Minibinder variants against a DUF1684 domain-containing protein

Target, from the Bacteroidota/Chlorobiota group: MKSKIVLLLLVLFLVSCGKQYTPEQQKYIASIEQQRKEKDEAMKNDADSPFNQEPKQHFEPLKYFDIDPDFVFKSKLTEFESKDTISVYGTKGEERKVARFGYVTISFQNKNYKMNVYNGTSRSGENYYSLWFTDKTTGEETYGVGRYLDFELNADNNFLYTIDFNLAYSPYCSYSPKYSCAVPTKDDYLDIAVKAGEKNFHN

Starting binder, 71 residues: MSEEEELEIRKAFQRMFMARLKAAMAELRREFEERGITDNGEQQWGLILLYERLKHQRDEVQEALIEELKQ

Predicted complex (target, then binder):
């Protein structure tokens, strides 16, 4: 009886401590909080902000899930041998051509999920890489057209990328009708509740 | 109209939008079942299009009202 009570108390204690963070994690969390403060300042004050471009939008501080270090993943990029060009459509209906460049893989709750990396060319002729997704929070707690992660291709084929959903953001079309955003395809759906990163704004 | 009053109007529109979205999504999910559409990605695509349409409609009405009240 006493040993079962001690075991039960230990289990309850472990569950209670599930939100404790190491000093390294605390430093990471503080860095994300600082980045979020800087983003709010830029969104409020910069002339090229979606809030300050015509038609002007009412600014409020952006909303986020609590920072969760468990939504940070590491992956190599697996490049496709054949990089198919596909059409993606913007929220205003325009067609865009992008290449299916490769994919990264995240492991969540003992399951693997592939996230495609797309390659496009900007109007200025610069290559860009896009990582966008929808998940179980889409249209509930998060923007109903999905969210993006920044991706910068590394020249090292063995580079270990950080896929950090605490950096997931709503595209500018979530703030302003001025902007058109690539709509994630059906293959960009993650069957996960990604409770990290930016949440629905005031809209 | 004050900034505080404008914010309360925007919050009210947000609450109404989310209630309408919830009902519309439930109806669309029933249509998926009726048509035998079971692929999660295909369902998500339809829900995205619904969200975008309802948001656009809300934005038009909300901004028109706020503009009227600022005069």
């Amino acid at each position: 009886m006493k040993s079962k009570i001690v075991l039960l108390l230990l289990v309850l204690f472990l569950v209670s401590c599930g939100k404790q963070y190491t000093p390294e994690q605390q430093k990471y969390i503080a860095s994300i909080e600082q980045q979020r403060k800087e983003k709010d300042e830029a969104m409020k004050n910069d002339a090229d902000s979606p809030f300050n471009q015509e038609p002007k939008q009412h600014f409020e501080p952006l909303k986020y899930f609590d920072i969760d270090p468990d939504f940070v993943f590491k992956s190599k990029l697996t490049e496709f041998e054949s990089k198919d060009t596909i059409s993606v459509y913007g929220t205003k209906g325009e067609e865009r051509k992008v290449a299916r460049f490769g994919y990264v893989t995240i492991s969540f709750q003992n399951k693997n999920y592939k996230m495609n990396v797309y390659n496009g060319t900007s109007r200025s002729g610069e290559n860009y890489y896009s990582l966008w997704f929808t998940d179980k929070t889409t249209g509930e707690e998060t923007y109903g057209v999905g969210r993006y992660l920044d991706f910068e291709l590394n020249a090292d084929n063995n580079f270990l990328y950080t896929i950090d959903f605490n950096l997931a953001y709503s595209p500018y079309c979530s703030y302003s009708p001025k902007y058109s955003c690539a709509v994630p395809t059906k293959d960009d759906y993650l069957d996960i509740a990604v409770k990290a990163g930016e949440k629905n704004f005031h809209n | 109209m004050s900034e505080e009053e404008e914010l309360e109007i925007r919050k009210a529109f947000q609450r109404m939008f989310m209630a309408r979205l919830k009902a519309a999504m439930a109806e669309l999910r029933r249509e998926f079942e009726e048509r035998g559409i079971t692929d999660n990605g295909e369902q998500q695509w339809g829900l995205i299009l619904l969200y975008e349409r309802l948001k656009h409609q809300r934005d038009e009405v909300q901004e028109a009202l706020i503009e009227e009240l600022k005069q």

The site consisted mostly of target loops. From the binder's helix 2, N40, Q44, W45, I48 and Y51 lay across a surface that included target T134, Y143 to V145, V183 and Y189, while helix 1 reached target E60 and H202. All structures and binding effects described here came from computation, not experiment. Each variant was compared with its parent, the best design up to that point, and all mutations were in the binder.

1. E42R reversed the charge of a helix 2 glutamate that only grazed target K186. It was predicted to diminish binding severely. The variant could not be placed reliably on the target, but repulsion between arginine and K186 was a plausible cause.

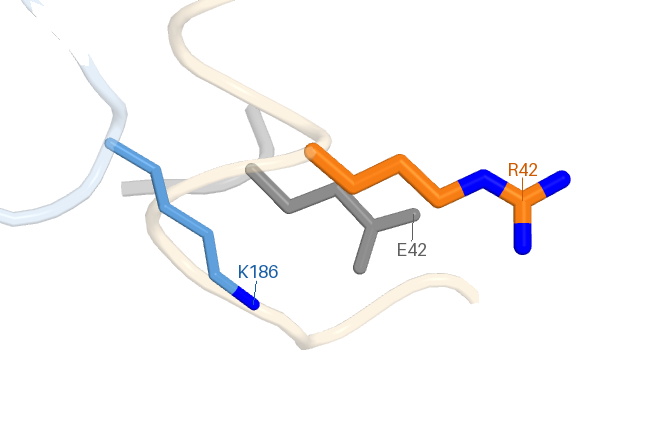
E42R overlaid on the parent's pose near target K186, with the old side chain gray, the new one orange and target residues blue. Only one of the repeated predictions is pictured each time, with dashes for its possible hydrogen bonds; some don't hold up in repeat predictions, and the text doesn't count them.

2. E42K put lysine in place of the same glutamate beside target K186. The modelled interface deteriorated sharply, and no dependable binding mode emerged. The two results suggested that charge mattered here despite the scant direct contact.

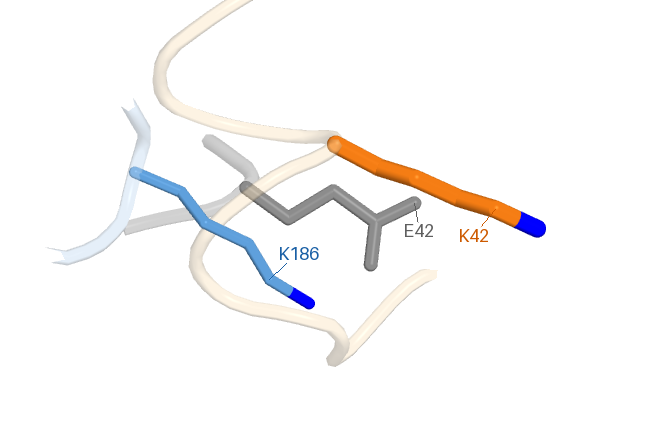
E42K overlaid on the parent's pose beside target K186.

3. F17W enlarged a helix 1 residue with no consistent target contact, and K55A shortened a helix 2 lysine that rested on target Y143. The pair was predicted to be highly damaging. With the binder's position uncertain, added bulk at 17 and lost packing at 55 both remained possible causes.

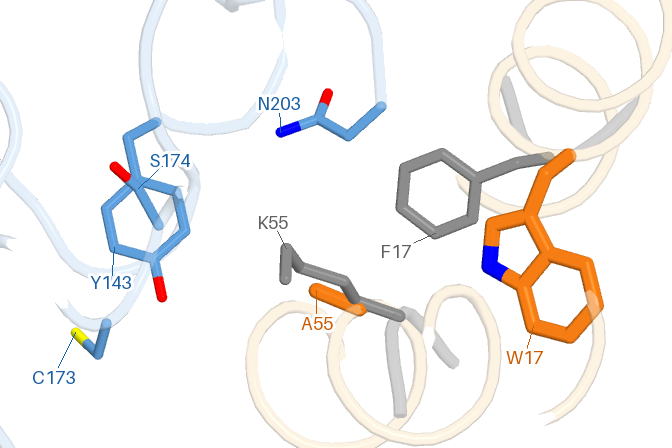
K55A and F17W overlaid on the parent's pose, with target Y143, C173, S174 and N203.

4. E42A removed the acid near target K186, while R58V replaced a helix 2 arginine hydrogen-bonded to the backbone of target N203. Predicted binding diminished greatly, and the variant had no reliable placement. Losing either the charge or the hydrogen bond could have been responsible.

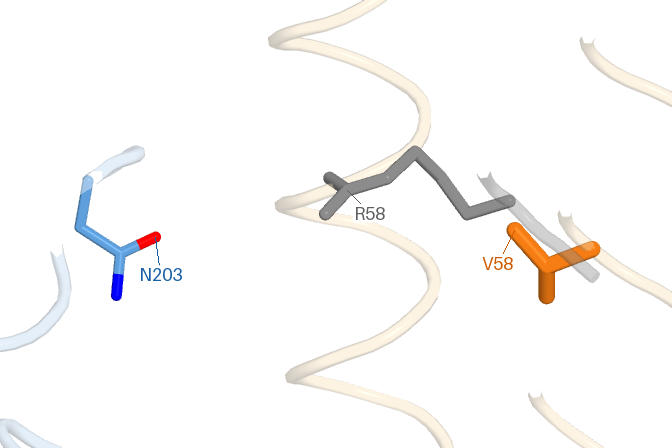
R58V beside target N203.

5. L7N put a polar amide in place of a helix 1 leucine lying against target E60. This was predicted to be damaging. No trustworthy pose was available to explain why, although the leucine's nonpolar contact may have helped seat the helix.

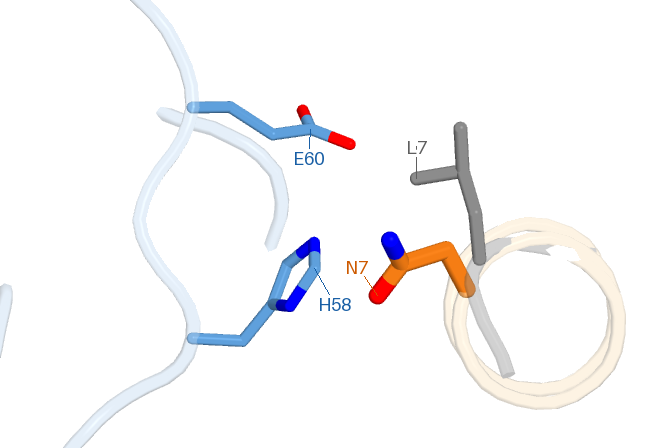
L7N overlaid on the parent's pose near target H58 and E60.

6. N40P changed a residue at the start of helix 2 that touched target Y189. The modelled interface improved, and this variant became the parent. Proline kept the Y189 contact, though binder I48 lost target T134 and binder K55 lost target Y143. Proline often suits a helix's first turn, and may have stiffened it while offering the tyrosine a nonpolar ring.

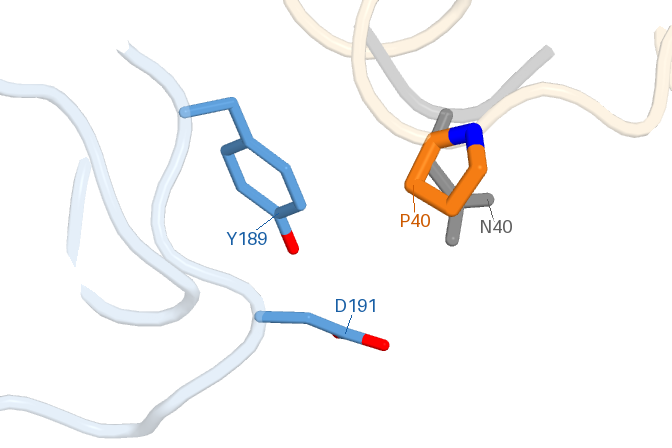
N40P with target Y189 and D191.

7. I48N exchanged a helix 2 isoleucine resting on target V183 for a polar residue of similar size. The mutation was predicted to diminish binding. Asparagine touched target T134 instead. Binder W45 and K55 gained contacts, but helix 1 lost those with target E60, G139 and H202, which may have outweighed the gains.

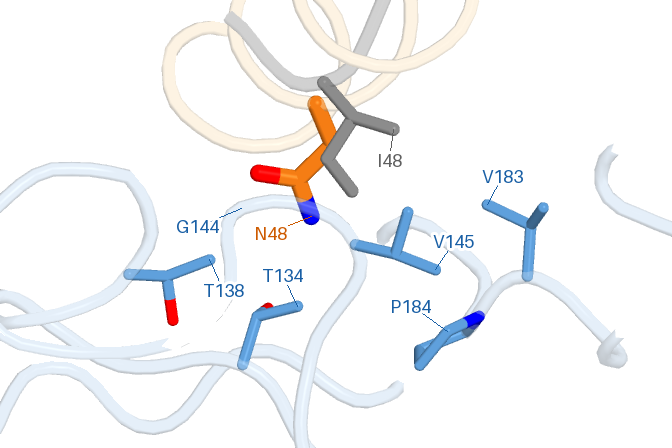
I48N among target T134, G144, V145 and V183.

8. I48S replaced the same isoleucine, next to target V183, with a small polar residue. It was predicted to boost binding greatly and was carried forward. Serine lay against target V145 and hydrogen-bonded to the backbone of G144 and V145. Binder W45 shifted from target V183 to T185, binder K55 bonded to the target's C173 backbone, and binder D59 reached target P177, although helix 1 lost target E60 and G139. The short hydroxyl side chain probably fitted the loop backbone as isoleucine and asparagine could not.

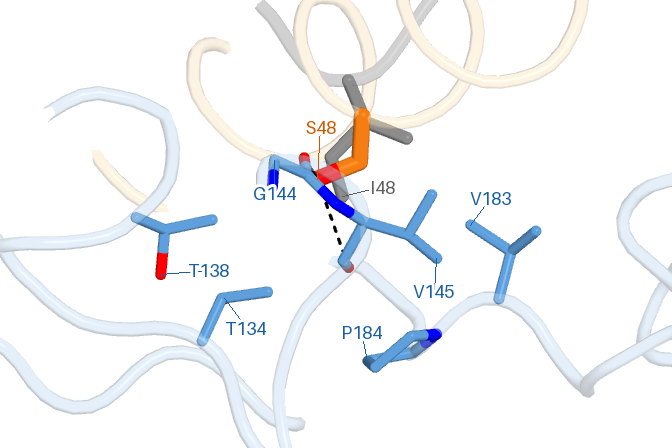
I48S among target T134, G144, V145 and V183.

9. M25K altered a helix 1 methionine lacking a stable target contact, and E52Q neutralized a helix 2 glutamate touching target T91. Together they were predicted to be advantageous, and both were kept. K25 formed a salt bridge with target E140 and a hydrogen bond to the backbone of target G139, while Q52 touched target V183 as well as T91. Either the charge pairing or the added packing could have explained the gain.

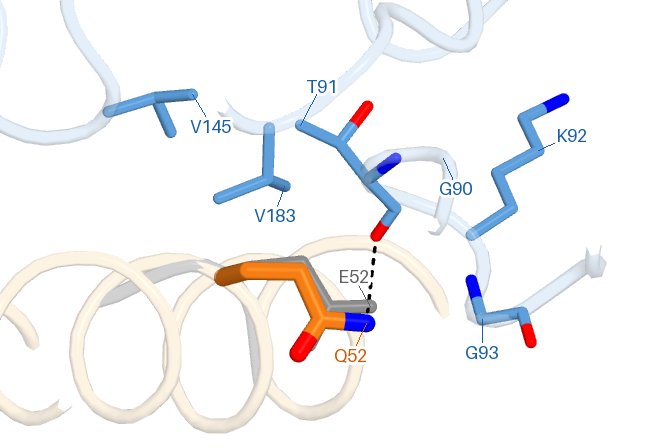
E52Q with target T91, K92, V145 and V183.

10. Q14T shortened a helix 1 residue lying on target H202, and P40W replaced the proline against target Y189. The modelled interface deteriorated markedly. T14 instead touched target N203 and bonded to its backbone, while W40 still met target Y189. These contacts did not explain the decline, and neither mutation was tested alone.

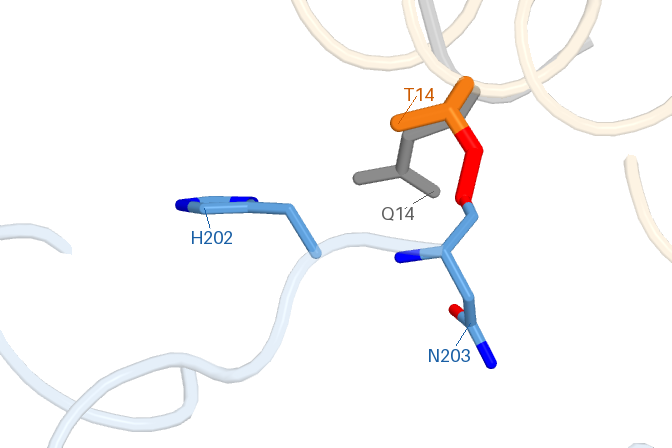
Q14T with target H202 and N203.

11. W45Y swapped the helix 2 tryptophan on target T185 and K186 for a smaller aromatic residue. It was predicted to be tolerated, and the parent was retained. Tyrosine held both contacts and added target P184, suggesting that either ring could cover this loop.

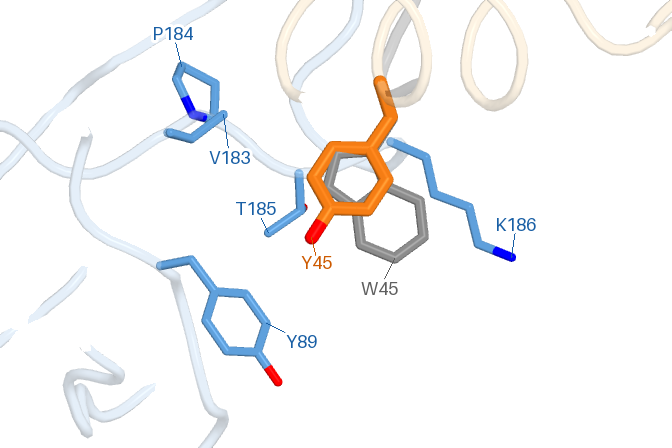
W45Y with target P184, T185 and K186.

12. S48H introduced a ring where serine bonded to the backbone of target G144 and V145. Predicted binding diminished steeply. Histidine kept the V145 bond and touched target T134, but lost the G144 bond. Binder P40 parted from target Y189, and binder Q44 from target T134 and T138, as though the extra bulk had displaced the start of helix 2.

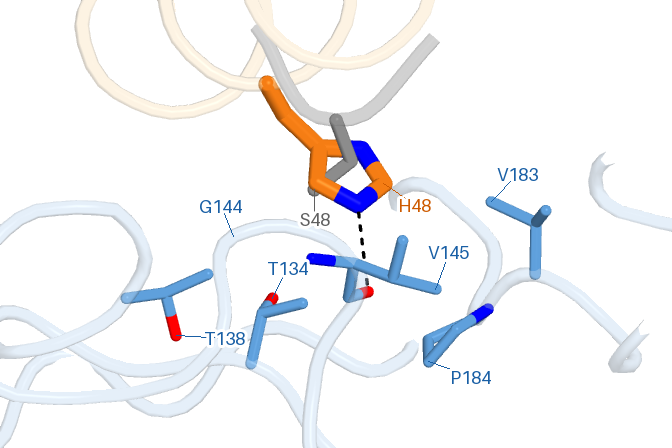
S48H among target T134, T138, G144 and V145.

13. G41V added a side chain where helix 2 just skimmed target K186 and Y189, and Y51M replaced the tyrosine covering target Y143 to V145. The combination was predicted to be very damaging. V41 pressed against target K186 and Y189, and M51 lost target V145. Binder E42 gained a salt bridge to target K186, but binder S48 lost its hydrogen bonds to the target backbone. Valine may have wedged the helix away, though the mutations were not separated.

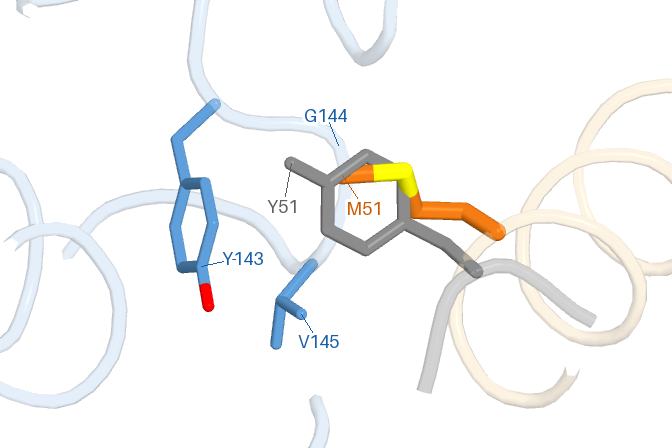
Y51M with target Y143, G144 and V145.

14. K55L replaced the lysine bonded to the backbone of target C173. The modelled interface held roughly steady, and the mutation was not kept. Leucine only brushed target Y143 and C173, so that hydrogen bond appeared dispensable in this parent.

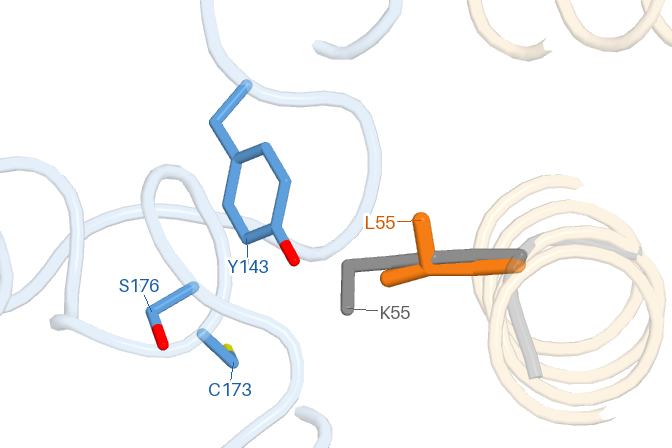
K55L with target Y143, C173 and S176.

15. Y51F removed the hydroxyl from the ring lying over target Y143, G144 and V145. Predicted binding was essentially unchanged, and the parent stayed. Phenylalanine touched the same residues, implying that the hydroxyl contributed little.

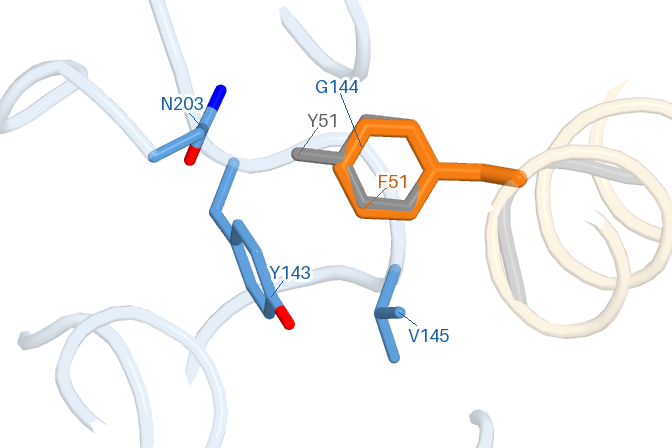
Y51F with target Y143, G144, V145 and N203.

16. Y51V put a small branched residue in place of that tyrosine on target Y143 to V145. It was predicted to be tolerated but was not adopted. Valine retained target G144 and V145 while losing Y143, and binder K25 lost its salt bridge to target E140. A ring thus seemed unnecessary, which cast more suspicion on G41V in variant 13 without proving it responsible.

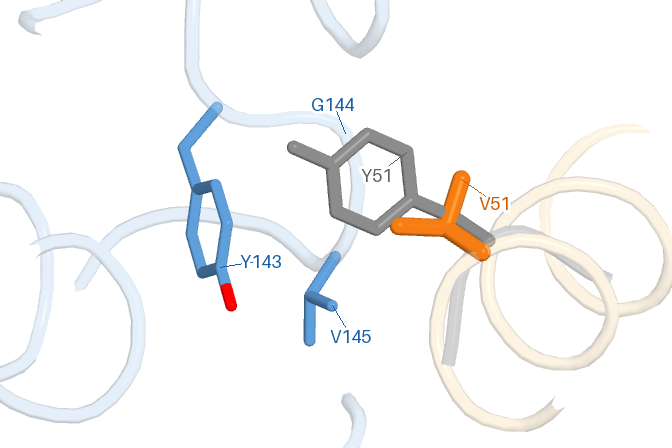
Y51V with target Y143, G144 and V145.

The best design was variant 9, which carried M25K, N40P, I48S and E52Q and was predicted to bind far better than the start, through a confidently modelled interface.

Final binder: MSEEEELEIRKAFQRMFMARLKAAKAELRREFEERGITDPGEQQWGLSLLYQRLKHQRDEVQEALIEELKQ

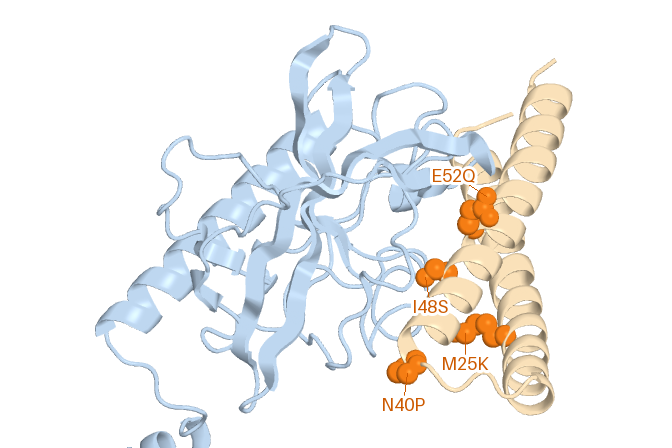
The final complex, with the target pale blue, the binder pale orange and side chains that differ from the start as orange spheres.

Overall, the predictions favored a helix seated closely against the target's Y143 to V145 loop. The clearest preferences were serine at binder position 48, bonding to that loop's backbone, and proline at 40, against target Y189. Lysine at 25 near target E140 and glutamine at 52 near target T91 and V183 were favored as a pair. Position 45 accepted tryptophan or tyrosine, 51 an aromatic ring or valine, and 55 lysine or leucine.

The predictions disfavored positive charge at binder position 42 near target K186, asparagine at 7, and asparagine or histidine at 48. They also supported keeping binder Q14, F17, G41 and R58, although that evidence came only from paired mutations.